Mutating a helical minibinder against nucleoside diphosphate kinase regulator

The starting design was a 66-residue helical minibinder that the predictions could not place with confidence on its target, nucleoside diphosphate kinase regulator. Every structure and outcome described here was computed, and none was measured at the bench.

Target sequence: MSNHIIVTTGIYDAIKDTLRRKKVSIEEEKRLTEELRKAKQVLRRDLPPDIVTVGRKVTLKDHTLDFEHEYIFVASTKEKLKKNKLSILSDIALAVVGYKVGDVINWPFRDGERKIEILKVEAWEG

Starting binder sequence: NERNEQALLHYFNIAQPIIRRIIEVIRAIRRSGSGDERRKLKEELARSLLQLARVFRRMIAVIRQQ

Co-folded model of the target and the binder:
């Protein structure tokens, strides 16, 4: 059985556009293309609350670099790095979008592979 | 090159809370007496310094890929 990401159609399309524009590495492109092929697309109201997506506060454990960090994933026009508000299309967001709490992802970041665990997903009210 | 600049800013943002933790631990060490509490604080300081070093190594790797 294969794991699959769960995303809204809007996020699906945004990721696909990012791939079309060649804004990721070749290894990330290959990985994301496969994830999109397997993706389940749902309406926002049907999106489980523990899935990483835009408008949610997410706590990640990086097992490779040995740190935890909290992110607020936002639309790209609302990115504010000093407040940990990162685009849902940022490098770290693309690695984890559509996955759920408890998932562990090995991701081929451009500067090296990192093992990321999703510890917590919360609604963000801004 | 814009992508590399964004990666550097991202790693810098990750480093900020680690730096704040290091400062807090140093202050706690200065207030501590001898014994187990001080030893645990020194272990936390070492761990936090290693975390920061790992982040800096990634930043250096980003720079060298340019």
């Amino acid at each position: 059985m294969s794991n699959h990401i769960i995303v809204t159609t809007g996020i699906y399309d945004a990721i696909k556009d990012t791939l079309r524009r060649k804004k990721v590495s070749i290894e990330e492109e290959k990985r994301l293309t496969e994830e999109l092929r397997k993706a389940k697309q749902v309406l926002r109201r049907d999106l489980p609350p523990d899935i990483v997506t835009v408008g949610r506060k997410v706590t990640l454990k990086d097992h490779t670099l040995d740190f935890e960090h909290e992110y607020i994933f936002v639309a790209s026009t609302k990115e504010k790095l000093k407040k940990n508000k990162l685009s849902i299309l940022s490098d770290i967001a693309l690695a984890v979008v559509g996955y759920k709490v408890g998932d562990v992802i090995n991701w081929p970041f451009r500067d090296g592979e990192r093992k990321i665990e999703i510890l917590k997903v919360e609604a963000w009210e801004g | 090159n814009e992508r590399n600049e964004q990666a550097l800013l991202h790693y810098f943002n990750i480093a900020q809370p680690i730096i704040r933790r290091i400062i807090e631990v140093i202050r706690a060490i200065r207030r501590s007496g001898s014994g187990d509490e001080r030893r645990k604080l020194k272990e936390e300081l070492a761990r936090s310094l290693l975390q920061l070093a790992r982040v800096f190594r990634r930043m250096i790797a980003v720079i060298r890929q340019q």

The first mutant, Q51R+R54D, changed two residues of binder helix 2 that had no reliable contacts. It was predicted to bind worse than the start, which remained the current lead. Its placement was also uncertain, so contacts could not explain the difference.

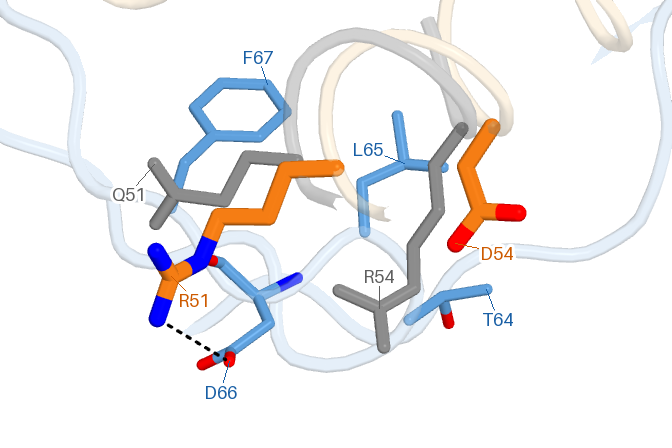
Q51R+R54D near target Leu65, Asp66 and Phe67, with old side chains gray, new ones orange and target residues blue. The close-ups each come from a single predicted structure, whose polar contacts are dashed; the description keeps to bonds found in a majority of the models.

Q6R+H10E altered two helix 1 residues, likewise without defined partners. Predicted binding was far better, and this became the current lead. The binder now had a definite pose: Arg6 formed a salt bridge with target Glu79 and lay against target Leu81, while Glu10 rested on target Leu86. The charge pair may have helped anchor helix 1, although neither mutation was tested alone.

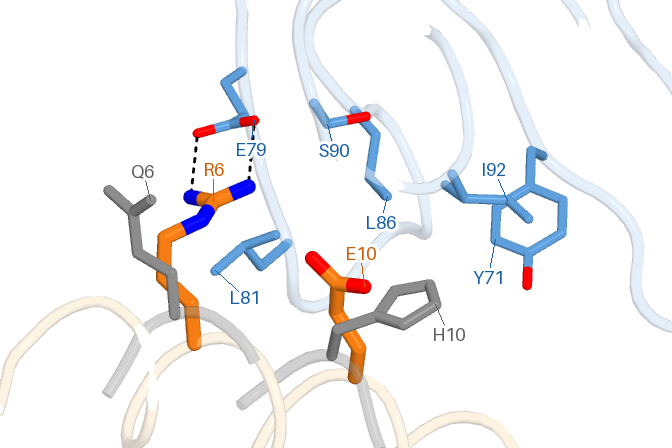
Q6R+H10E with target Glu79, Leu81, Leu86 and Ser90.

R3E+R6A+Q51K+R54M involved both helices. Binder Arg3 had touched target Arg110, Arg6 had paired with target Glu79, and Gln51 and Arg54 had both engaged target Asp66. The mutant was predicted to bind far worse. It had no dependable pose, plausibly because the salt bridges from Arg6 and Arg54 disappeared together.

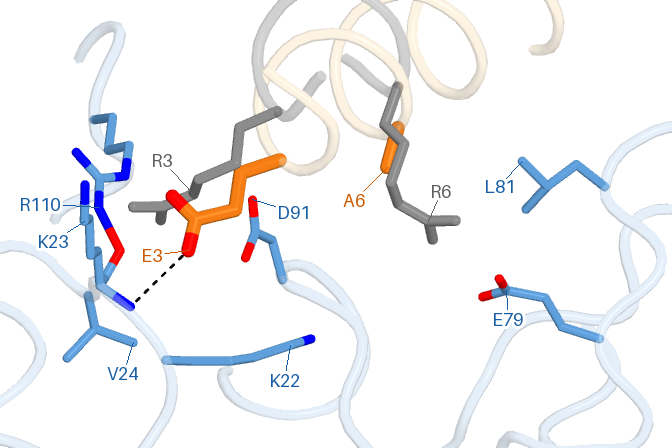
R3E+R6A with target Glu79, Leu81, Asp91 and Arg110.

E10W replaced the glutamate resting on target Leu86. This single mutation made predicted binding far worse. The binder could no longer be placed, suggesting that the site needed the carboxylate or lacked room for an indole, despite the neighboring leucine.

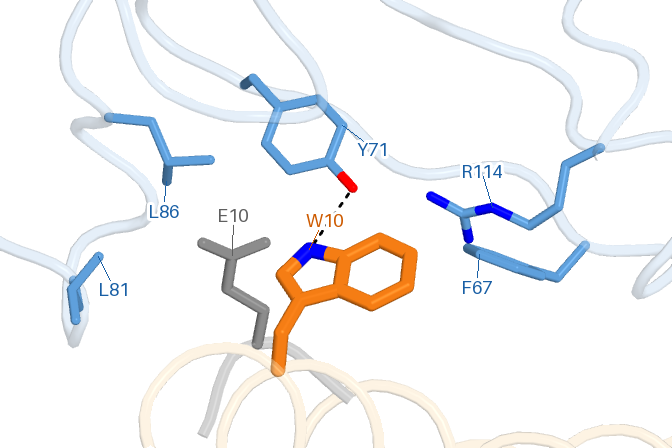
E10W among target Phe67, Tyr71, Leu81 and Leu86.

I14K+Q51I exchanged an isoleucine lying against target Phe67 and His69 and a glutamine hydrogen-bonded to the backbone of target Asp66. The prediction was for far worse binding, with no settled pose. Partly burying a lysine may have been costly, and isoleucine could not supply the glutamine's hydrogen bond.

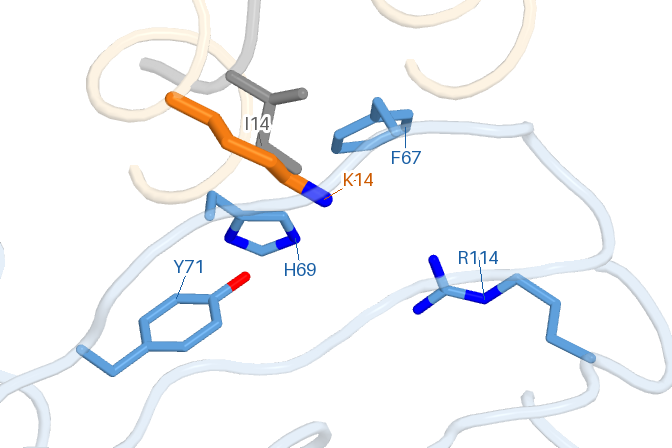
I14K beside target Phe67, His69, Tyr71 and Arg114.

R3M+Q65M changed both ends of the binder. Arg3 had sat against the like-charged target Arg110, while Gln65 had bonded to that residue's backbone and touched target Asp111. Predicted to bind better, the mutant became the current lead. Both methionines lay against target Arg110, with Met3 adding a backbone hydrogen bond, and binder Leu9 gained contact with target Leu81. Reduced repulsion or extra packing could have helped, but the two mutations were not separated.

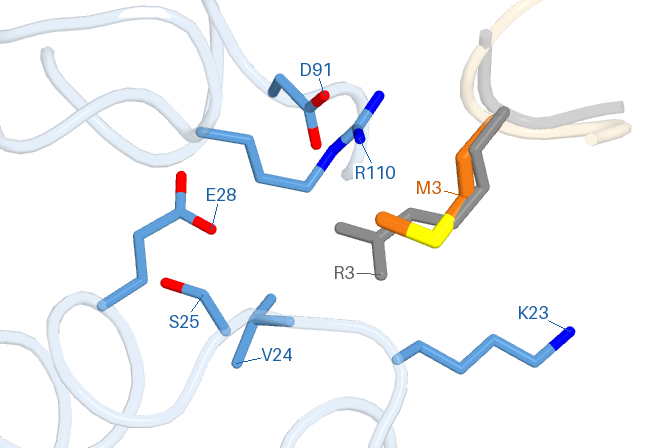
R3M near target Lys23, Val24 and Arg110.

M3D+Q51K put charges in place of the methionine on target Arg110 and the glutamine bonded to target Asp66. Binding was computed to be far worse. Binder Asp3 only grazed Arg110, and Lys51 leaned on Asp66 without a salt bridge. Nearby opposite charges apparently did not make up for the lost packing and hydrogen bonds.

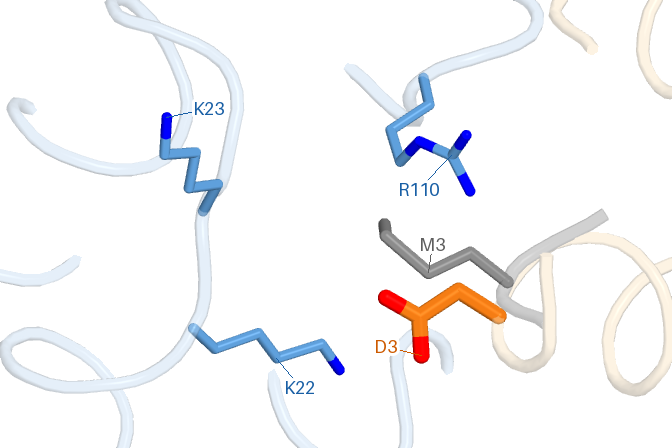
M3D with target Lys22, Lys23 and Arg110.

L9F+R58E enlarged the leucine on target Leu81 and reversed the charge of binder Arg58. That arginine had formed a salt bridge with target Asp111 and hydrogen bonds to the target backbone at Gly112 and Glu113. The pair was predicted to bind far worse, and the pose became uncertain. Glutamate could donate neither hydrogen bond and probably repelled Asp111, though the phenylalanine may also have contributed.

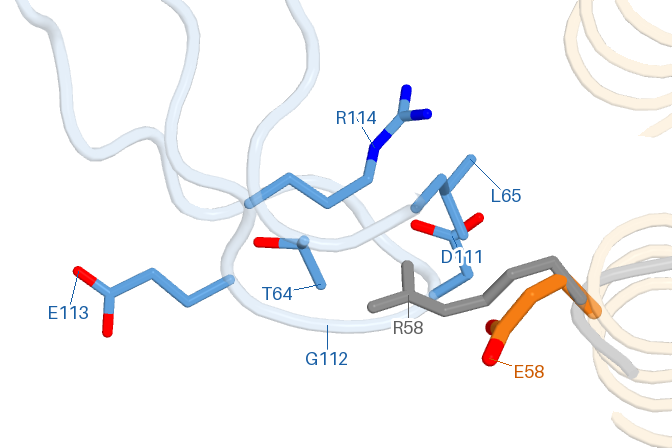
R58E beside the target stretch from Asp111 to Arg114.

R6H+A7Q+I14H+R58N replaced the arginines paired with target Glu79 and Asp111, an alanine just reaching target Arg110, and the isoleucine on target Phe67 and His69. Modelled binding came out far worse. No reliable placement remained, perhaps because the shorter replacements could not sustain either salt bridge.

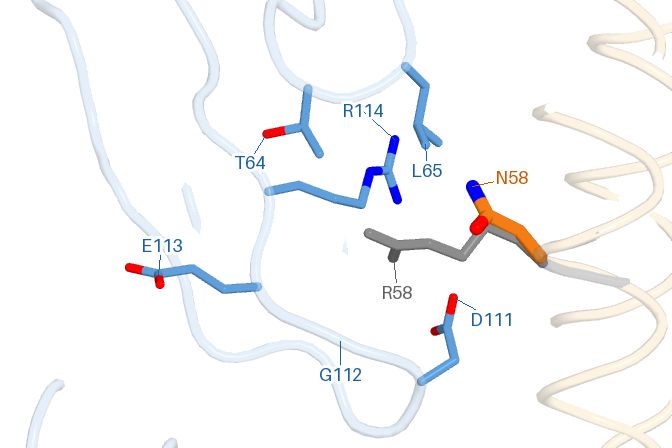
R58N, laid onto the current lead's pose, with target Asp111, Gly112 and Glu113.

Next came I14K+Q51M+R54Y+R58A. On the target, Phe67 and His69 had met the isoleucine, Asp66 had met binder Gln51 and Arg54, and Asp111 had paired with binder Arg58. This mutant was expected to bind far worse and lacked a clear pose. Stripping these polar contacts from helix 2 was a likely cause, as was the lysine at position 14.

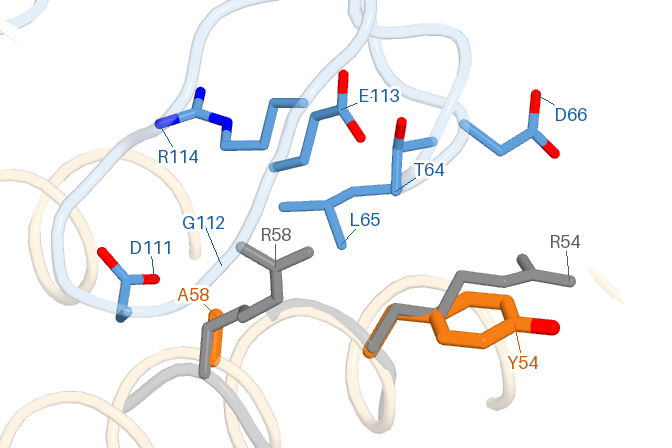
R54Y+R58A, superimposed on the current lead's pose, with target Leu65, Asp66 and Asp111.

R58Q changed only the arginine that reached across target Leu65 and the stretch from Asp111 to Arg114. It was predicted to bind worse. The binder stayed docked, but Gln58 kept only the Leu65 contact. Arginine's length and charge therefore seemed to outweigh any repulsion from target Arg114.

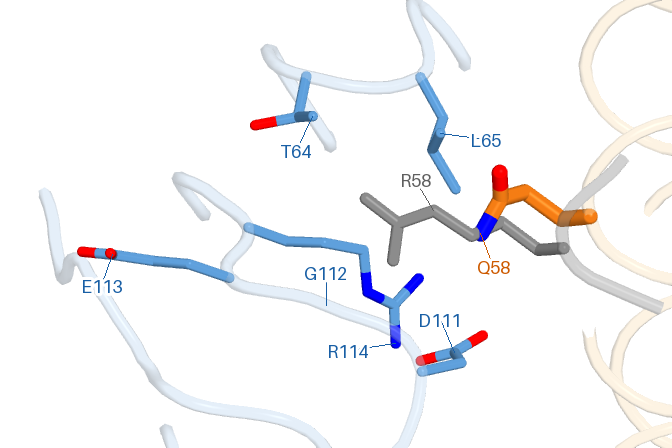
R58Q with target Leu65, Asp111 and Arg114.

V62I added one carbon to a helix 2 residue touching target Asp111. The result was better predicted binding, and the mutation was carried forward. Ile62 kept the same partner, and binder Arg58 now also pressed against Asp111, although Met3 lost its backbone hydrogen bond. The larger side chain probably made the fit around this target loop snugger.

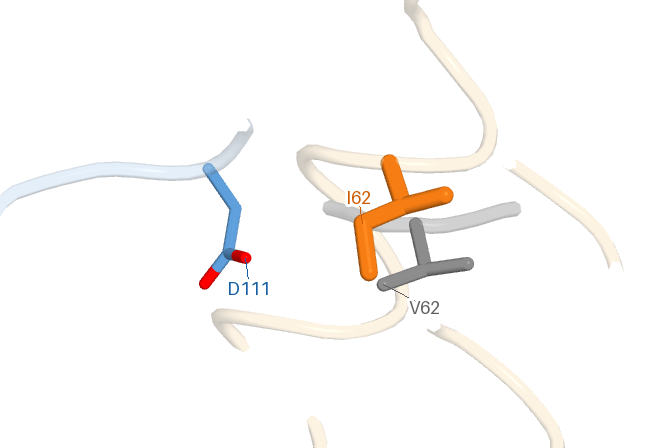
V62I next to target Asp111.

L9V+Y11V shortened the leucine on target Leu81 and a tyrosine that both lay against and hydrogen-bonded to target Asp111 and Arg114. Far worse binding was predicted, with no trustworthy pose. Valine has neither the reach nor the hydroxyl of tyrosine, which may explain the drop, though the smaller residue at position 9 could share responsibility.

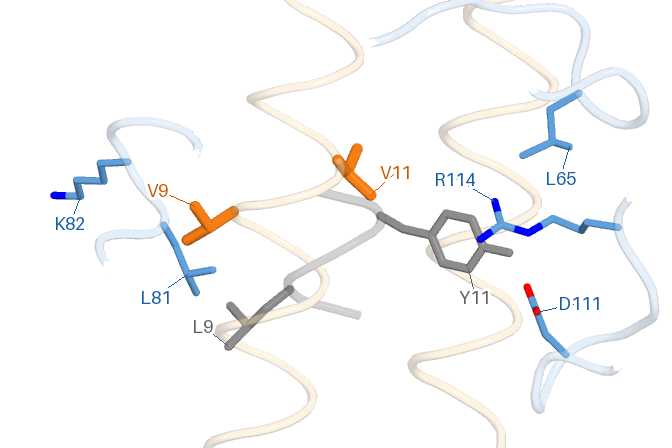
L9V+Y11V with target Leu81, Asp111 and Arg114.

In M3R+N13V+P17G+Q51A, the methionine had touched target Lys23, Val24 and Arg110, and the asparagine had bonded to target Asn84. The proline had rested on target His69 and the glutamine on target Asp66. The mutant was predicted to bind better and took over as the current lead. Arg3 bonded to the backbone of target Val24, while Val13 settled against target Leu81 and Leu86 and made a backbone hydrogen bond with target His69. Gly17 and Ala51 made little contact, but binder Ile14 and Ile18 gained packing against target Leu65 and Phe67, respectively. A nonpolar residue at 13 and smaller ones at 17 and 51 may together have let the hydrophobic surfaces fit more closely.

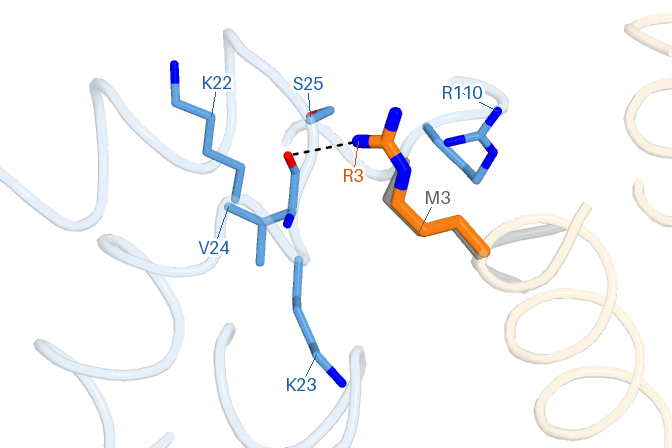
M3R near target Lys23, Val24, Ser25 and Arg110.

L9Y+I14H+Q16L+I18W changed binder Leu9, Ile14 and Ile18, which lay on target Leu81, Leu65 and Phe67, respectively, along with a glutamine at the interface edge. It came out far worse in predicted binding. Tyr9 touched target Leu81 and Lys82, His14 met target Phe67 and His69, Trp18 met target Asp66, and Leu16 had no lasting partner. The rings may have shifted helix 1, since binder Glu10 also lost contact with target Leu86.

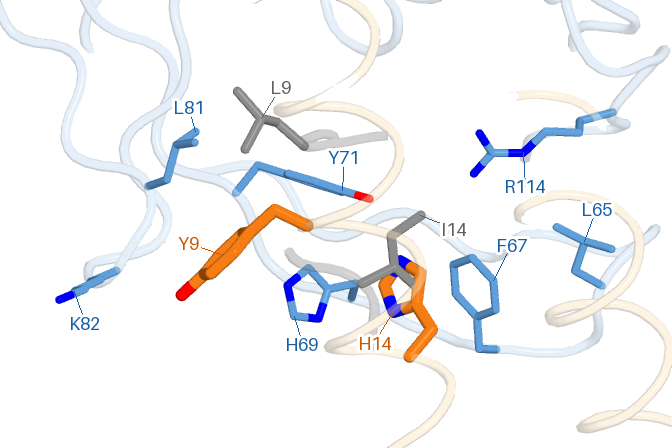
L9Y+I14H with target Phe67, His69, Leu81 and Lys82.

I14N+A51Y replaced the isoleucine on target Leu65 and an alanine that skimmed the target from Leu65 to Phe67. This combination was predicted to bind far worse. Asn14 nevertheless hydrogen-bonded to target His69 and Tyr71, and Tyr51 lay on target Leu65 and Phe67. The new bonds may not have repaid the cost of taking an amide out of water, or the tyrosine may have disturbed the fit.

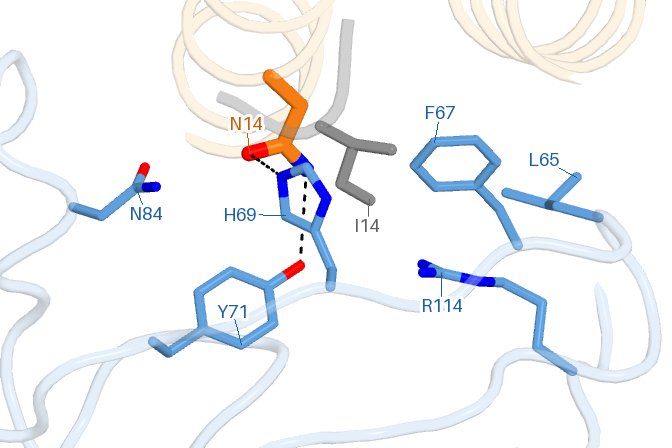
I14N among target Leu65, Phe67, His69 and Tyr71.

N4L+I14L+Q16T+A51Q altered an asparagine bonded to target Arg110, the isoleucine on target Leu65, and two residues with only glancing contacts. Computed binding was worse. Leu4 touched target Arg110 without the hydrogen bond, Leu14 lay on target Phe67 and His69, and Thr16 had no consistent contact. Gln51 regained its bond to target Asp66, but binder Val55 left target Leu65. Poorer packing around Leu65 was one possible cause.

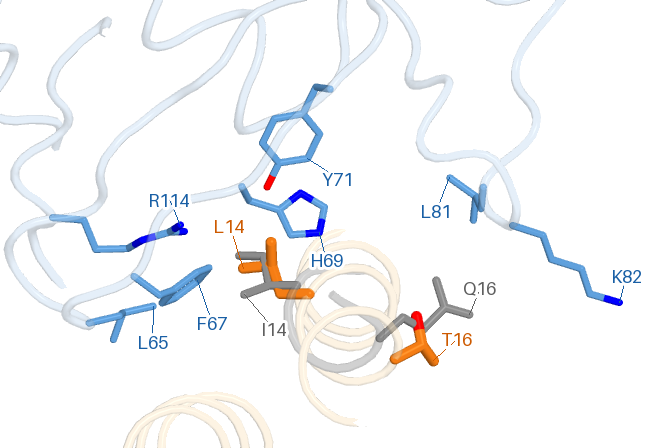
I14L+Q16T with target Leu65, Phe67, His69, Leu81 and Lys82.

The best design overall was the lead produced by M3R+N13V+P17G+Q51A. It had a confidently modelled interface and was predicted to bind far better than the start, from which it differed by Q6R+H10E+N13V+P17G+Q51A+V62I+Q65M, position 3 having returned to arginine.

Final binder sequence: NERNERALLEYFVIAQGIIRRIIEVIRAIRRSGSGDERRKLKEELARSLLALARVFRRMIAIIRMQ

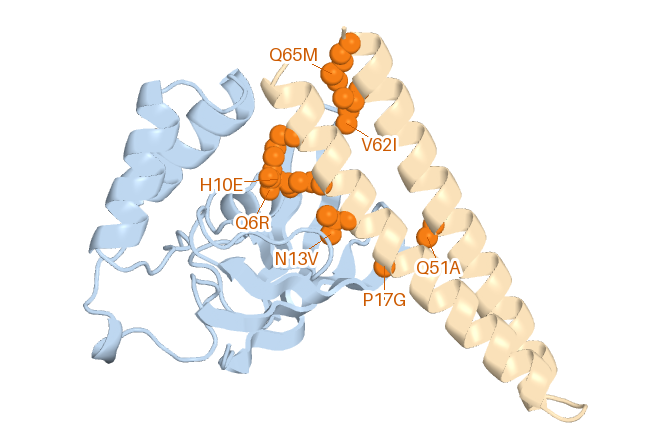
The final complex, with the target pale blue, the binder pale orange and side chains that differ from the start as orange spheres.

The predictions favored a binder with modestly sized aliphatic residues over the target's nonpolar surface: Leu9 and Val13 on target Leu81, Val13 also on target Leu86, Ile14 and Val55 on target Leu65, and Ile18 on target Phe67. Around these they favored polar anchors. On helix 1, Arg6 paired with target Glu79, Glu10 accepted backbone hydrogen bonds from target Asp91 and Ile92, and Tyr11 bonded to target Asp111 and Arg114. On helix 2, Arg58 held target Asp111 and the adjoining backbone, with the nonpolar Ile62 and Met65 covering the same loop.

Single mutations supported glutamate at binder position 10, arginine at 58 and isoleucine at 62, while the other preferences rested on contacts and combined mutations. The predictions argued against tryptophan at 10 or a shorter side chain at 58. Less directly, they disfavored an acid at 3, the loss of Arg6, Leu9, Tyr11 or Ile14, and enlarging Ala51 in the final design.